The target was peptidoglycan-associated lipoprotein.

Target sequence: MILKKTTIAFLALFMLSGCGAKKKPIDTGITNEVEESSLASDFERRAGDRVFFALNKSDISPQAKEQLSKQANWLKSHPNTEATIEGHCDERGTREYNLALGERRAEAVRKYLTNNLGVMNKLDTISYGKERPAVLGDNEAAWAQNRRAVTSIK

Starting binder sequence: SKEEELEEVMKEGMEKLKEKIAEAKKPIKEMDKEEYEETLDEIYRVMLSYFFEAKKIAPGSGAVDDFFDEGLELIDEFMEEWKESQQ

Predicted structure:
């Protein structure tokens, strides 16, 4: 789910033309910000920006492979875009353990996109460990949502 | 060169990681869960500090990836040894 950017979203409505032919408006600065937001929003909507993991695992599941194929197709059709793969964990375990697990998850996704799916875009990794939960809570519903890697379009 | 600097960081990191693990193994049979978790965190901290330094020198490097994976394998072996020591 995208964090709502209500005021920015209203400005994006004025830039609804959205066609690639509007590269000239991006020279105003506002267009650049809107275009980047539209790319990230398009990625999330069309490809999906995250994959999930079992507790203490960084293996790419069959469901994650299907999701990453969609991400790869999107990235290949946008060859000038760059992305950061963010690794995340649920709250259980120590900070350093989760920092390493998050990095392991992010690296697994990056390697799969690059080596198995042929993505040529520049992909960086970062781990947030358990510091950036998507869902607050001390229950399996929240934890399942937090055990994730998120592809963030730059 | 950056290549030489990177190799030195990864070599020192692997040495320090192995040294830290060897140190941790000495009291392993007497290590309760709390001591194990603290020790494991210290081991991860050693590996991660050198990994992040290496990553700054050469972002996206395959050699840095291999260093990280090798470090994690050593830590996984320590974790299994502790688990077996508790049987």
């Amino acid at each position: 789910m995208i964090l709502k950017k209500t005021t920015i979203a209203f400005l994006a409505l004025f830039m609804l033309s959205g066609c690639g032919a509007k590269k000239k408006p991006i020279d105003t600065g506002i267009t650049n910000e809107v275009e980047e937001s539209s790319l990230a929003s398009d990625f999330e909507r069309r490809a999906g920006d995250r994959v999930f993991f079992a507790l203490n695992k960084s293996d790419i599941s069959p469901q994650a492979k299907e999701q990453l194929s969609k991400q790869a197709n999107w990235l290949k059709s946008h060859p000038n875009t760059e992305a950061t793969i963010e690794g995340h964990c649920d709250e259980r375990g120590t900070r350093e353990y989760n920092l390493a697990l998050g990095e392991r998850r992010a690296e697994a996704v990056r390697k799969y996109l690059t080596n198995n799916l042929g993505v040529m875009n520049k992909l960086d990794t970062i781990s947030y460990g358990k510091e950036r939960p998507a869902v607050l809570g001390d229950n399996e519903a929240a934890w399942a949502q937090n055990r994730r890697a998120v592809t963030s379009i730059k | 060169s950056k290549e030489e600097e990177l190799e030195e960081v990864m070599k020192e990191g692997m040495e320090k990681l192995k040294e830290k693990i060897a140190e941790a193994k000495k009291p392993i049979k007497e290590m309760d869960k709390e001591e194990y978790e603290e020790t494991l965190d210290e081991i991860y901290r050693v590996m991660l500090s050198y990994f992040f330094e290496a990553k700054k020198i050469a972002p996206g490097s395959g050699a840095v990836d291999d260093f990280f994976d090798e470090g994690l394998e050593l830590i996984d072996e320590f974790m299994e040894e502790w688990k077996e020591s508790q049987q």

All structures and changes in binding were computed, and none was checked by experiment.

## Round 1: F52L+K55Q

F52L+K55Q was predicted to weaken binding relative to the starting design, which served as the reference. In binder helix 2, F52 had rested against target L99, while K55 formed a salt bridge with target E103 and hydrogen bonds to target T125, including its backbone. The variant could not be placed reliably. Leucine offers less surface and glutamine has no charge, so either mutation could have contributed.

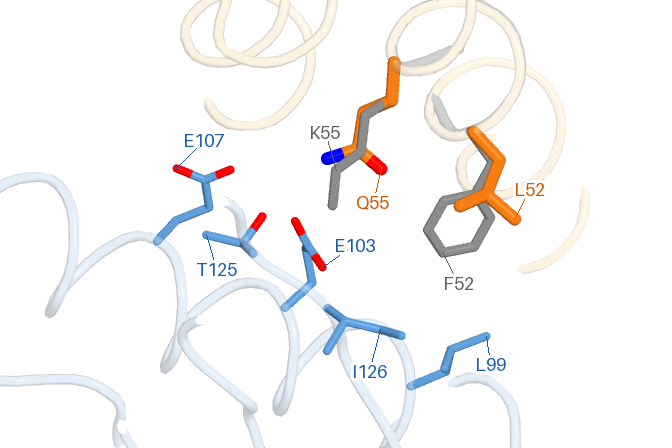
F52L+K55Q overlaid on the reference pose, with old side chains in gray, new ones in orange and target L99, E103, E107, T125 and I126 in blue. Throughout, dashed lines are the polar contacts of just the one model drawn; only those that persist from model to model count as bonds in the text.

## Round 2: F52I+F68Y

Predicted affinity fell with F52I+F68Y. Binder F68, in helix 3, had lain against target E103 and R104, and binder F52 against target L99. No dependable model showed the new contacts. Branched isoleucine may have fitted poorly, or the tyrosine hydroxyl may have been hard to accommodate.

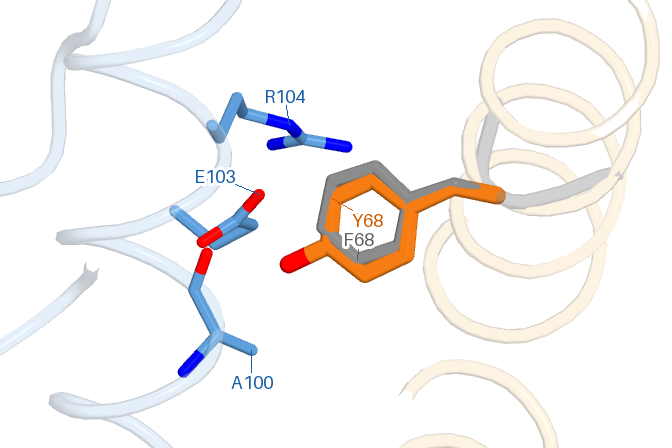
F68Y on the reference pose, beside target A100, E103 and R104.

## Round 3: D41G+D69E

D41G+D69E was expected to hurt binding. D41, in binder helix 2, had hydrogen-bonded to target T94 and the backbone of target E96 and Y97, while D69 in helix 3 paired with target K111. The new binding mode was uncertain. Glutamate preserves the charge at a longer reach, whereas glycine removes the side chain and tends to destabilize helices, but their effects were not separated.

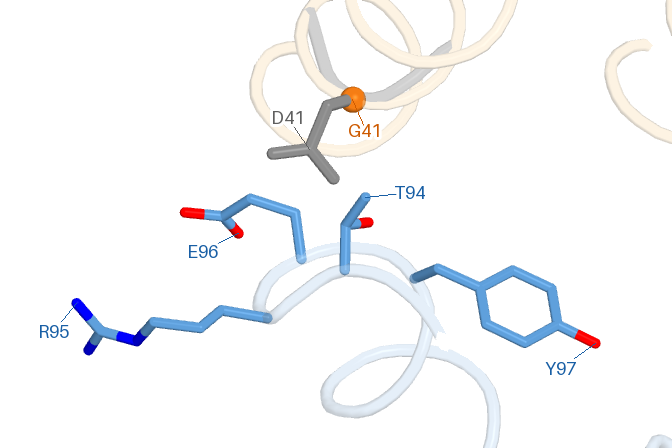
D41G superimposed on the reference, with target T94, R95, E96 and Y97.

## Round 4: F68L+L72M

F68L+L72M left predicted affinity about the same and was not carried forward. In binder helix 3, L68 only grazed target E103, where phenylalanine had covered both E103 and R104. The longer, flexible M72 kept leucine's contact with target R104 and also reached target A100. A gain at one position may have offset a loss at the other.

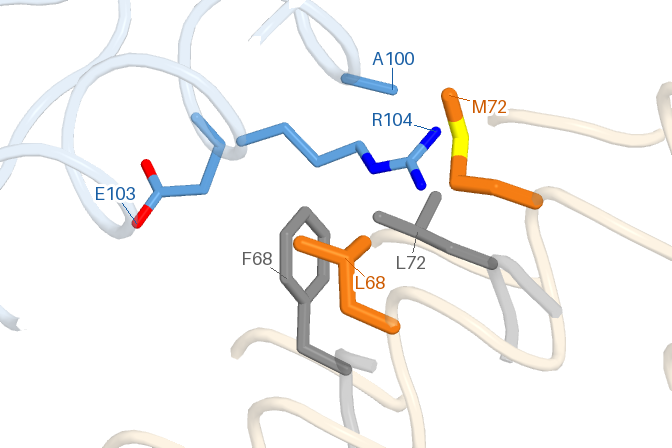
F68L+L72M with target A100, E103 and R104.

## Round 5: F68Y+D76Y

The modelled interaction got weaker with F68Y+D76Y. Binder D76, in helix 3, had formed a salt bridge with target R104, which binder F68 also touched. The variant had no convincing placement. Losing the negative charge or crowding the arginine with tyrosines could have been responsible.

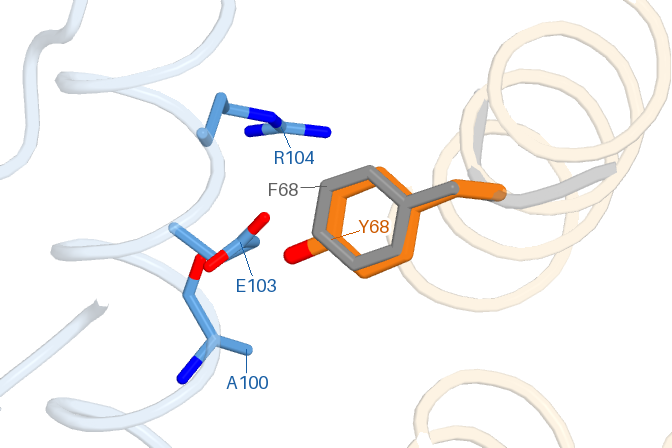
F68Y laid onto the reference pose near target A100, E103 and R104.

## Round 6: F68E+L72R

F68E+L72R was predicted to be harmful. Binder F68 and L72 had provided a nonpolar surface against target E103 and R104. Although the new contacts were unresolved, the mutations would bring glutamate near target E103 and arginine near target R104, suggesting repulsion as well as lost packing.

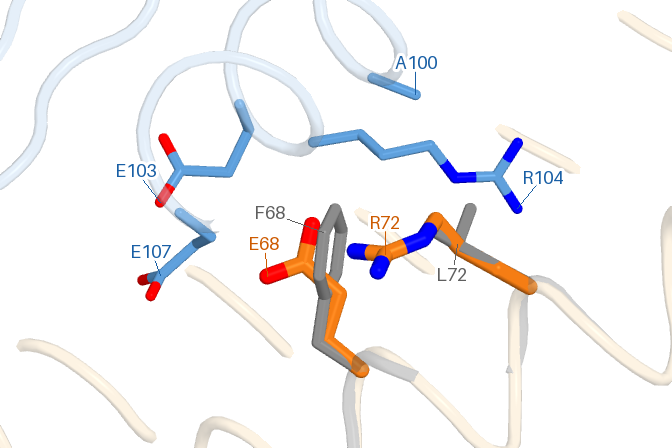
F68E+L72R overlaid on the reference, with target A100, E103, R104 and E107.

## Round 7: D41Y

D41Y alone lowered predicted affinity. Binder D41 had nestled against target T94 and E96 and bonded to the backbone at the start of a target helix, where exposed amide groups typically favor a small, negative acceptor. Tyrosine gave no reliable complex and probably could not reproduce this capping arrangement.

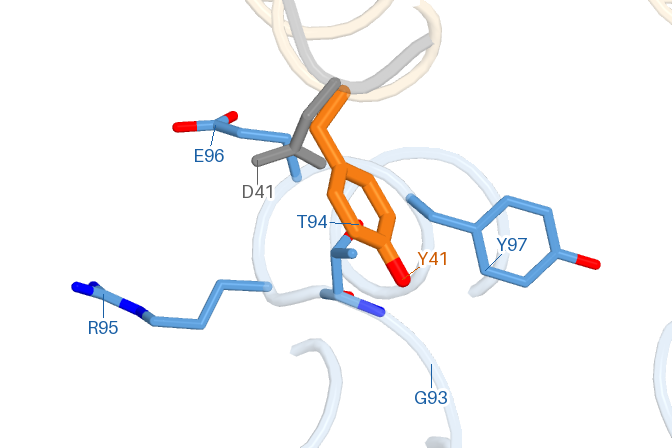
D41Y on the reference pose, alongside target G93, T94, R95, E96 and Y97.

## Round 8: D65V+F68Y

Binding was predicted to weaken with D65V+F68Y. D65, in binder helix 3, had formed a salt bridge with target R110 and touched target K111, while lying close to the like charge of target E107. Valine would remove both attraction and repulsion. With an uncertain pose and tyrosine also replacing binder F68, the cause remained open.

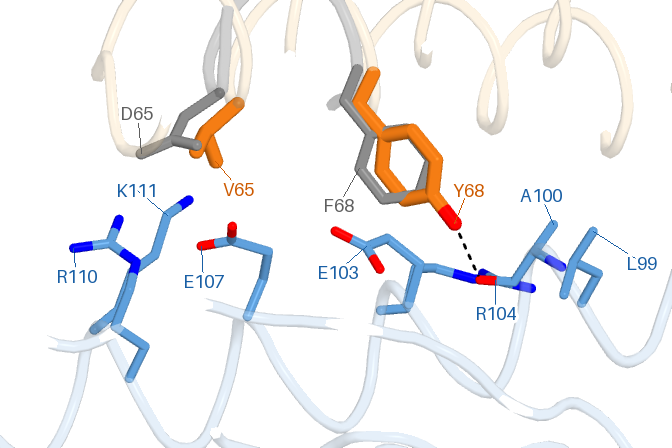
D65V+F68Y among target L99, A100, E103, R104, E107, R110 and K111.

## Round 9: Y44F+D69H

Y44F+D69H weakened the modelled interaction. Y44, in binder helix 2, had leaned on target E96, Y97 and A100, and those contacts offered no clear reason to need its hydroxyl. Histidine, being mostly neutral, would forfeit the salt bridge from binder D69 to target K111. That explanation was tentative, since the mutations came together and yielded no trustworthy pose.

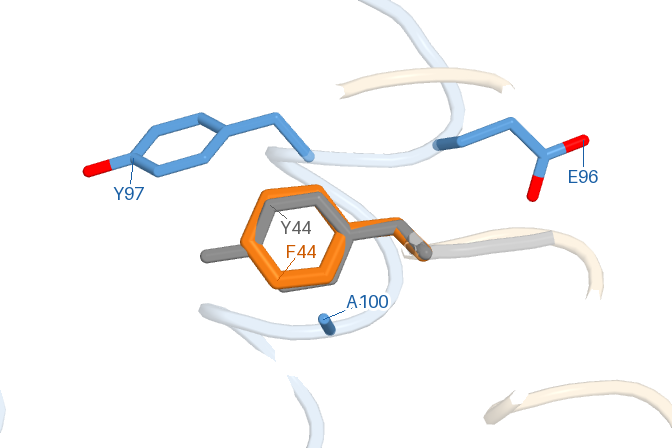
Y44F superimposed on the reference beside target E96, Y97 and A100.

## Round 10: F52I

On its own, F52I was expected to hurt binding. The binder's aromatic ring had reached target L99, but the isoleucine variant could not be positioned with confidence. As with leucine earlier, a shorter side chain may have covered this spot less well. The decline in round 2 therefore did not require F68Y to explain it.

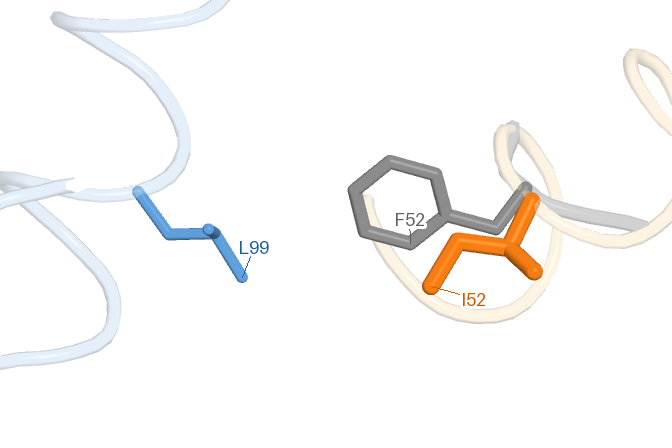
F52I on the reference pose next to target L99.

## Round 11: D76N

Predicted affinity dropped with D76N. Asparagine resembles aspartate in size but lacks the charge that had paired binder D76 with target R104. Its contacts could not be established, but so conservative a mutation suggested that this arginine benefited from an acidic partner.

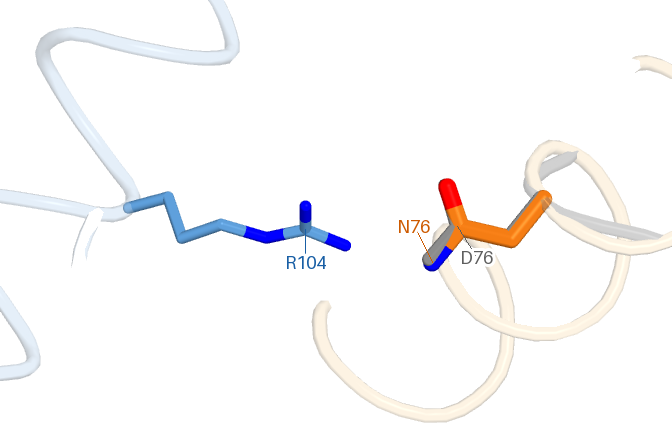
D76N overlaid on the reference, with target R104.

## Round 12: D41T+L72E

D41T+L72E was predicted to impair binding. Threonine may have been a poor substitute for binder D41 in hydrogen bonding around target T94, E96 and Y97. Glutamate could in principle attract target R104, but would give up the nonpolar contact made by binder L72. No reliable structure distinguished these effects.

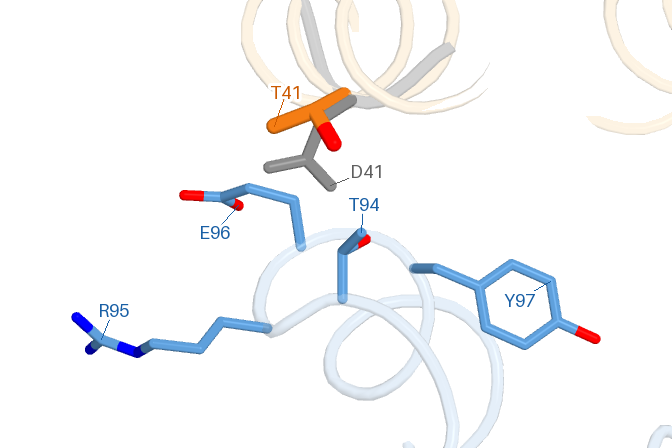
D41T laid onto the reference pose near target T94, R95, E96 and Y97.

## Round 13: K55R+D76N

With K55R+D76N, the modelled interaction became weaker. Arginine retains the charge with which binder K55 had engaged target E103, though its broader tip might alter the hydrogen bonds to target T125. The pose was unresolved, and because D76N alone had been unfavorable, little could be concluded about K55R.

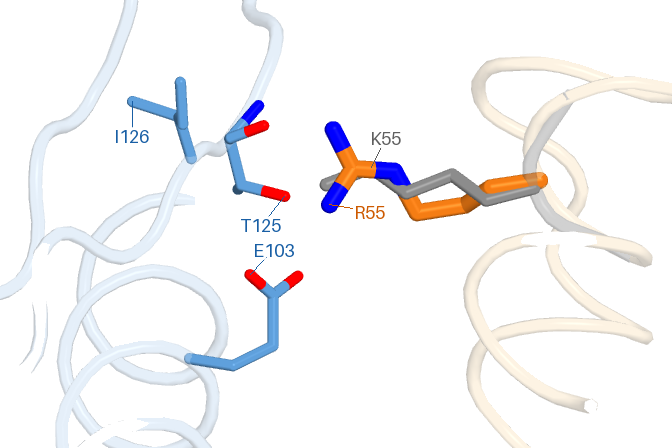
K55R on the reference pose with target E103, T125 and I126.

## Round 14: D41S+L48F

D41S+L48F was predicted to be harmful. L48, in binder helix 2, had sat on the small hydrophobic patch formed by target L99 and A100. Phenylalanine may have fitted it poorly, and serine may have failed to replace binder D41 against the target backbone. The model was too uncertain to confirm either idea.

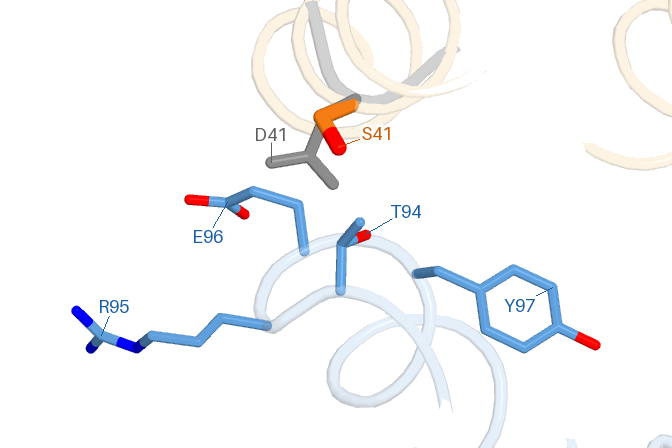
D41S superimposed on the reference beside target T94, R95, E96 and Y97.

## Round 15: L48I+F68Y

L48I+F68Y reduced predicted affinity, and the starting design remained the reference. Isoleucine branches closer to the backbone than leucine, which could have disturbed the fit against target L99 and A100. The new contacts were undetermined, however, and tyrosine opposite target E103 and R104 could equally have contributed.

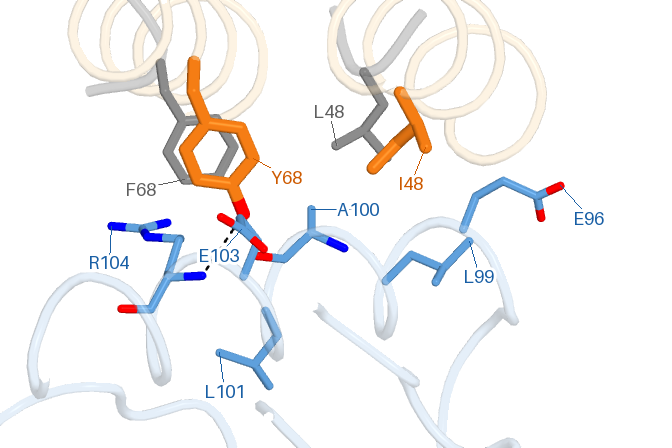
L48I+F68Y with target E96, L99, A100, L101, E103 and R104.

## Round 16: Y44I+L72M

Y44I+L72M was predicted to strengthen binding greatly and became the reference. Binder I44 kept contact with target E96 and Y97 but no longer reached A100, which binder M72 now touched along with target R104. Binder M79 also came against target Y97. These gains came despite binder D41 losing its hydrogen bond to the backbone of target Y97 and binder D69 approaching the like charge of target E107.

Removing the bulky tyrosine may have let helix 3 settle against the target. M72 had made the same contacts in round 4 without a net benefit, so those contacts alone seemed insufficient to explain the result.

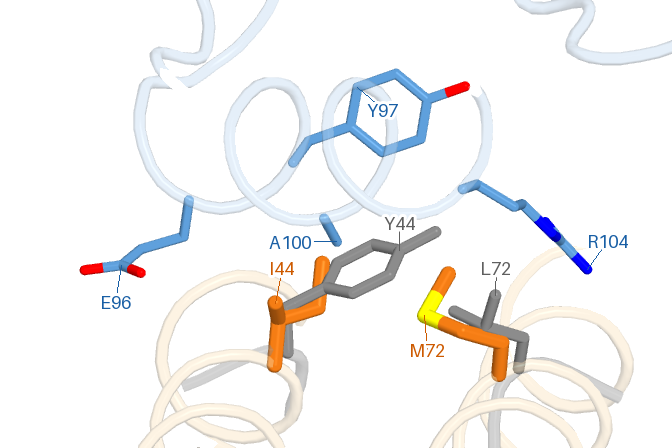
Y44I+L72M with target E96, Y97, A100 and R104.

## Round 17: F68L

Predicted affinity rose when F68L was added to the new reference, and the mutation was kept. Unlike in round 4, leucine retained phenylalanine's contacts with target E103 and R104. Binder D69 took over the salt bridge to target R104 from binder D76, which now hydrogen-bonded to target Y97. Binder M72 also reached that tyrosine, while binder F52 lost contact with target L99. The smaller side chain plausibly allowed helix 3 to adjust its fit.

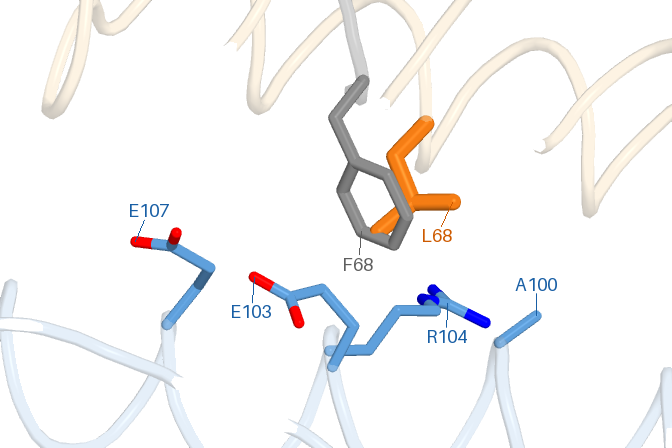
F68L beside target A100, E103, R104 and E107.

## Resulting design and interface preferences

The best design carried Y44I+F68L+L72M. Its interface was confidently modelled, and its predicted binding was far stronger than that of the starting design.

Final binder sequence: SKEEELEEVMKEGMEKLKEKIAEAKKPIKEMDKEEYEETLDEIIRVMLSYFFEAKKIAPGSGAVDDFLDEGMELIDEFMEEWKESQQ

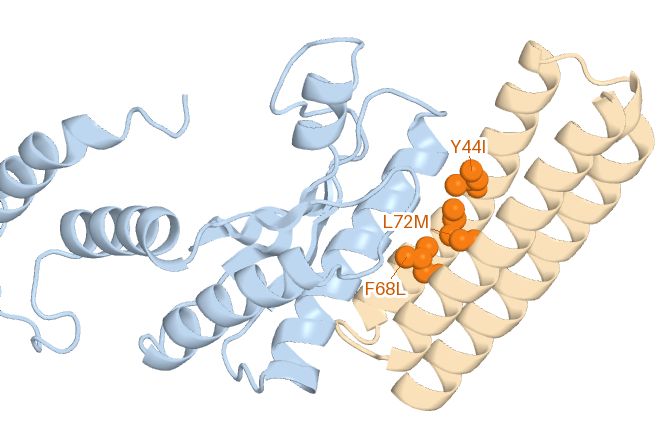
The whole final complex, with the target in pale blue, the binder in pale orange and the mutated side chains as orange spheres.

The predictions favored medium-sized nonpolar side chains along the target helix: binder I44 against target E96 and Y97, L48 against target L99 and A100, L68 against target E103 and R104, and a flexible M72 spanning target Y97, A100 and R104. Only Y44I separated this design from the neutral variant of round 4, which pointed to a major role for isoleucine in that background. Binder E37, F51 and M79 added packing against target T94, E103 and Y97, respectively, but were never varied.

Around this core, the predictions favored aspartate at binder position 41, beside target T94, and an acidic partner for target R104, supplied first by binder D76 and finally by D69. Binder R45, K55 and D65 complemented target E96, E103 and R110, although none was tested individually.

The clearest mutations to avoid were D41Y, F52I and D76N, each predicted to weaken binding of the starting design on its own. Tyrosine at binder position 68, charges at 68 or 72, and replacements for L48 were disfavored only in combinations. Overall, the predictions favored a compact aliphatic center bordered by matching charges and short hydrogen-bonding side chains.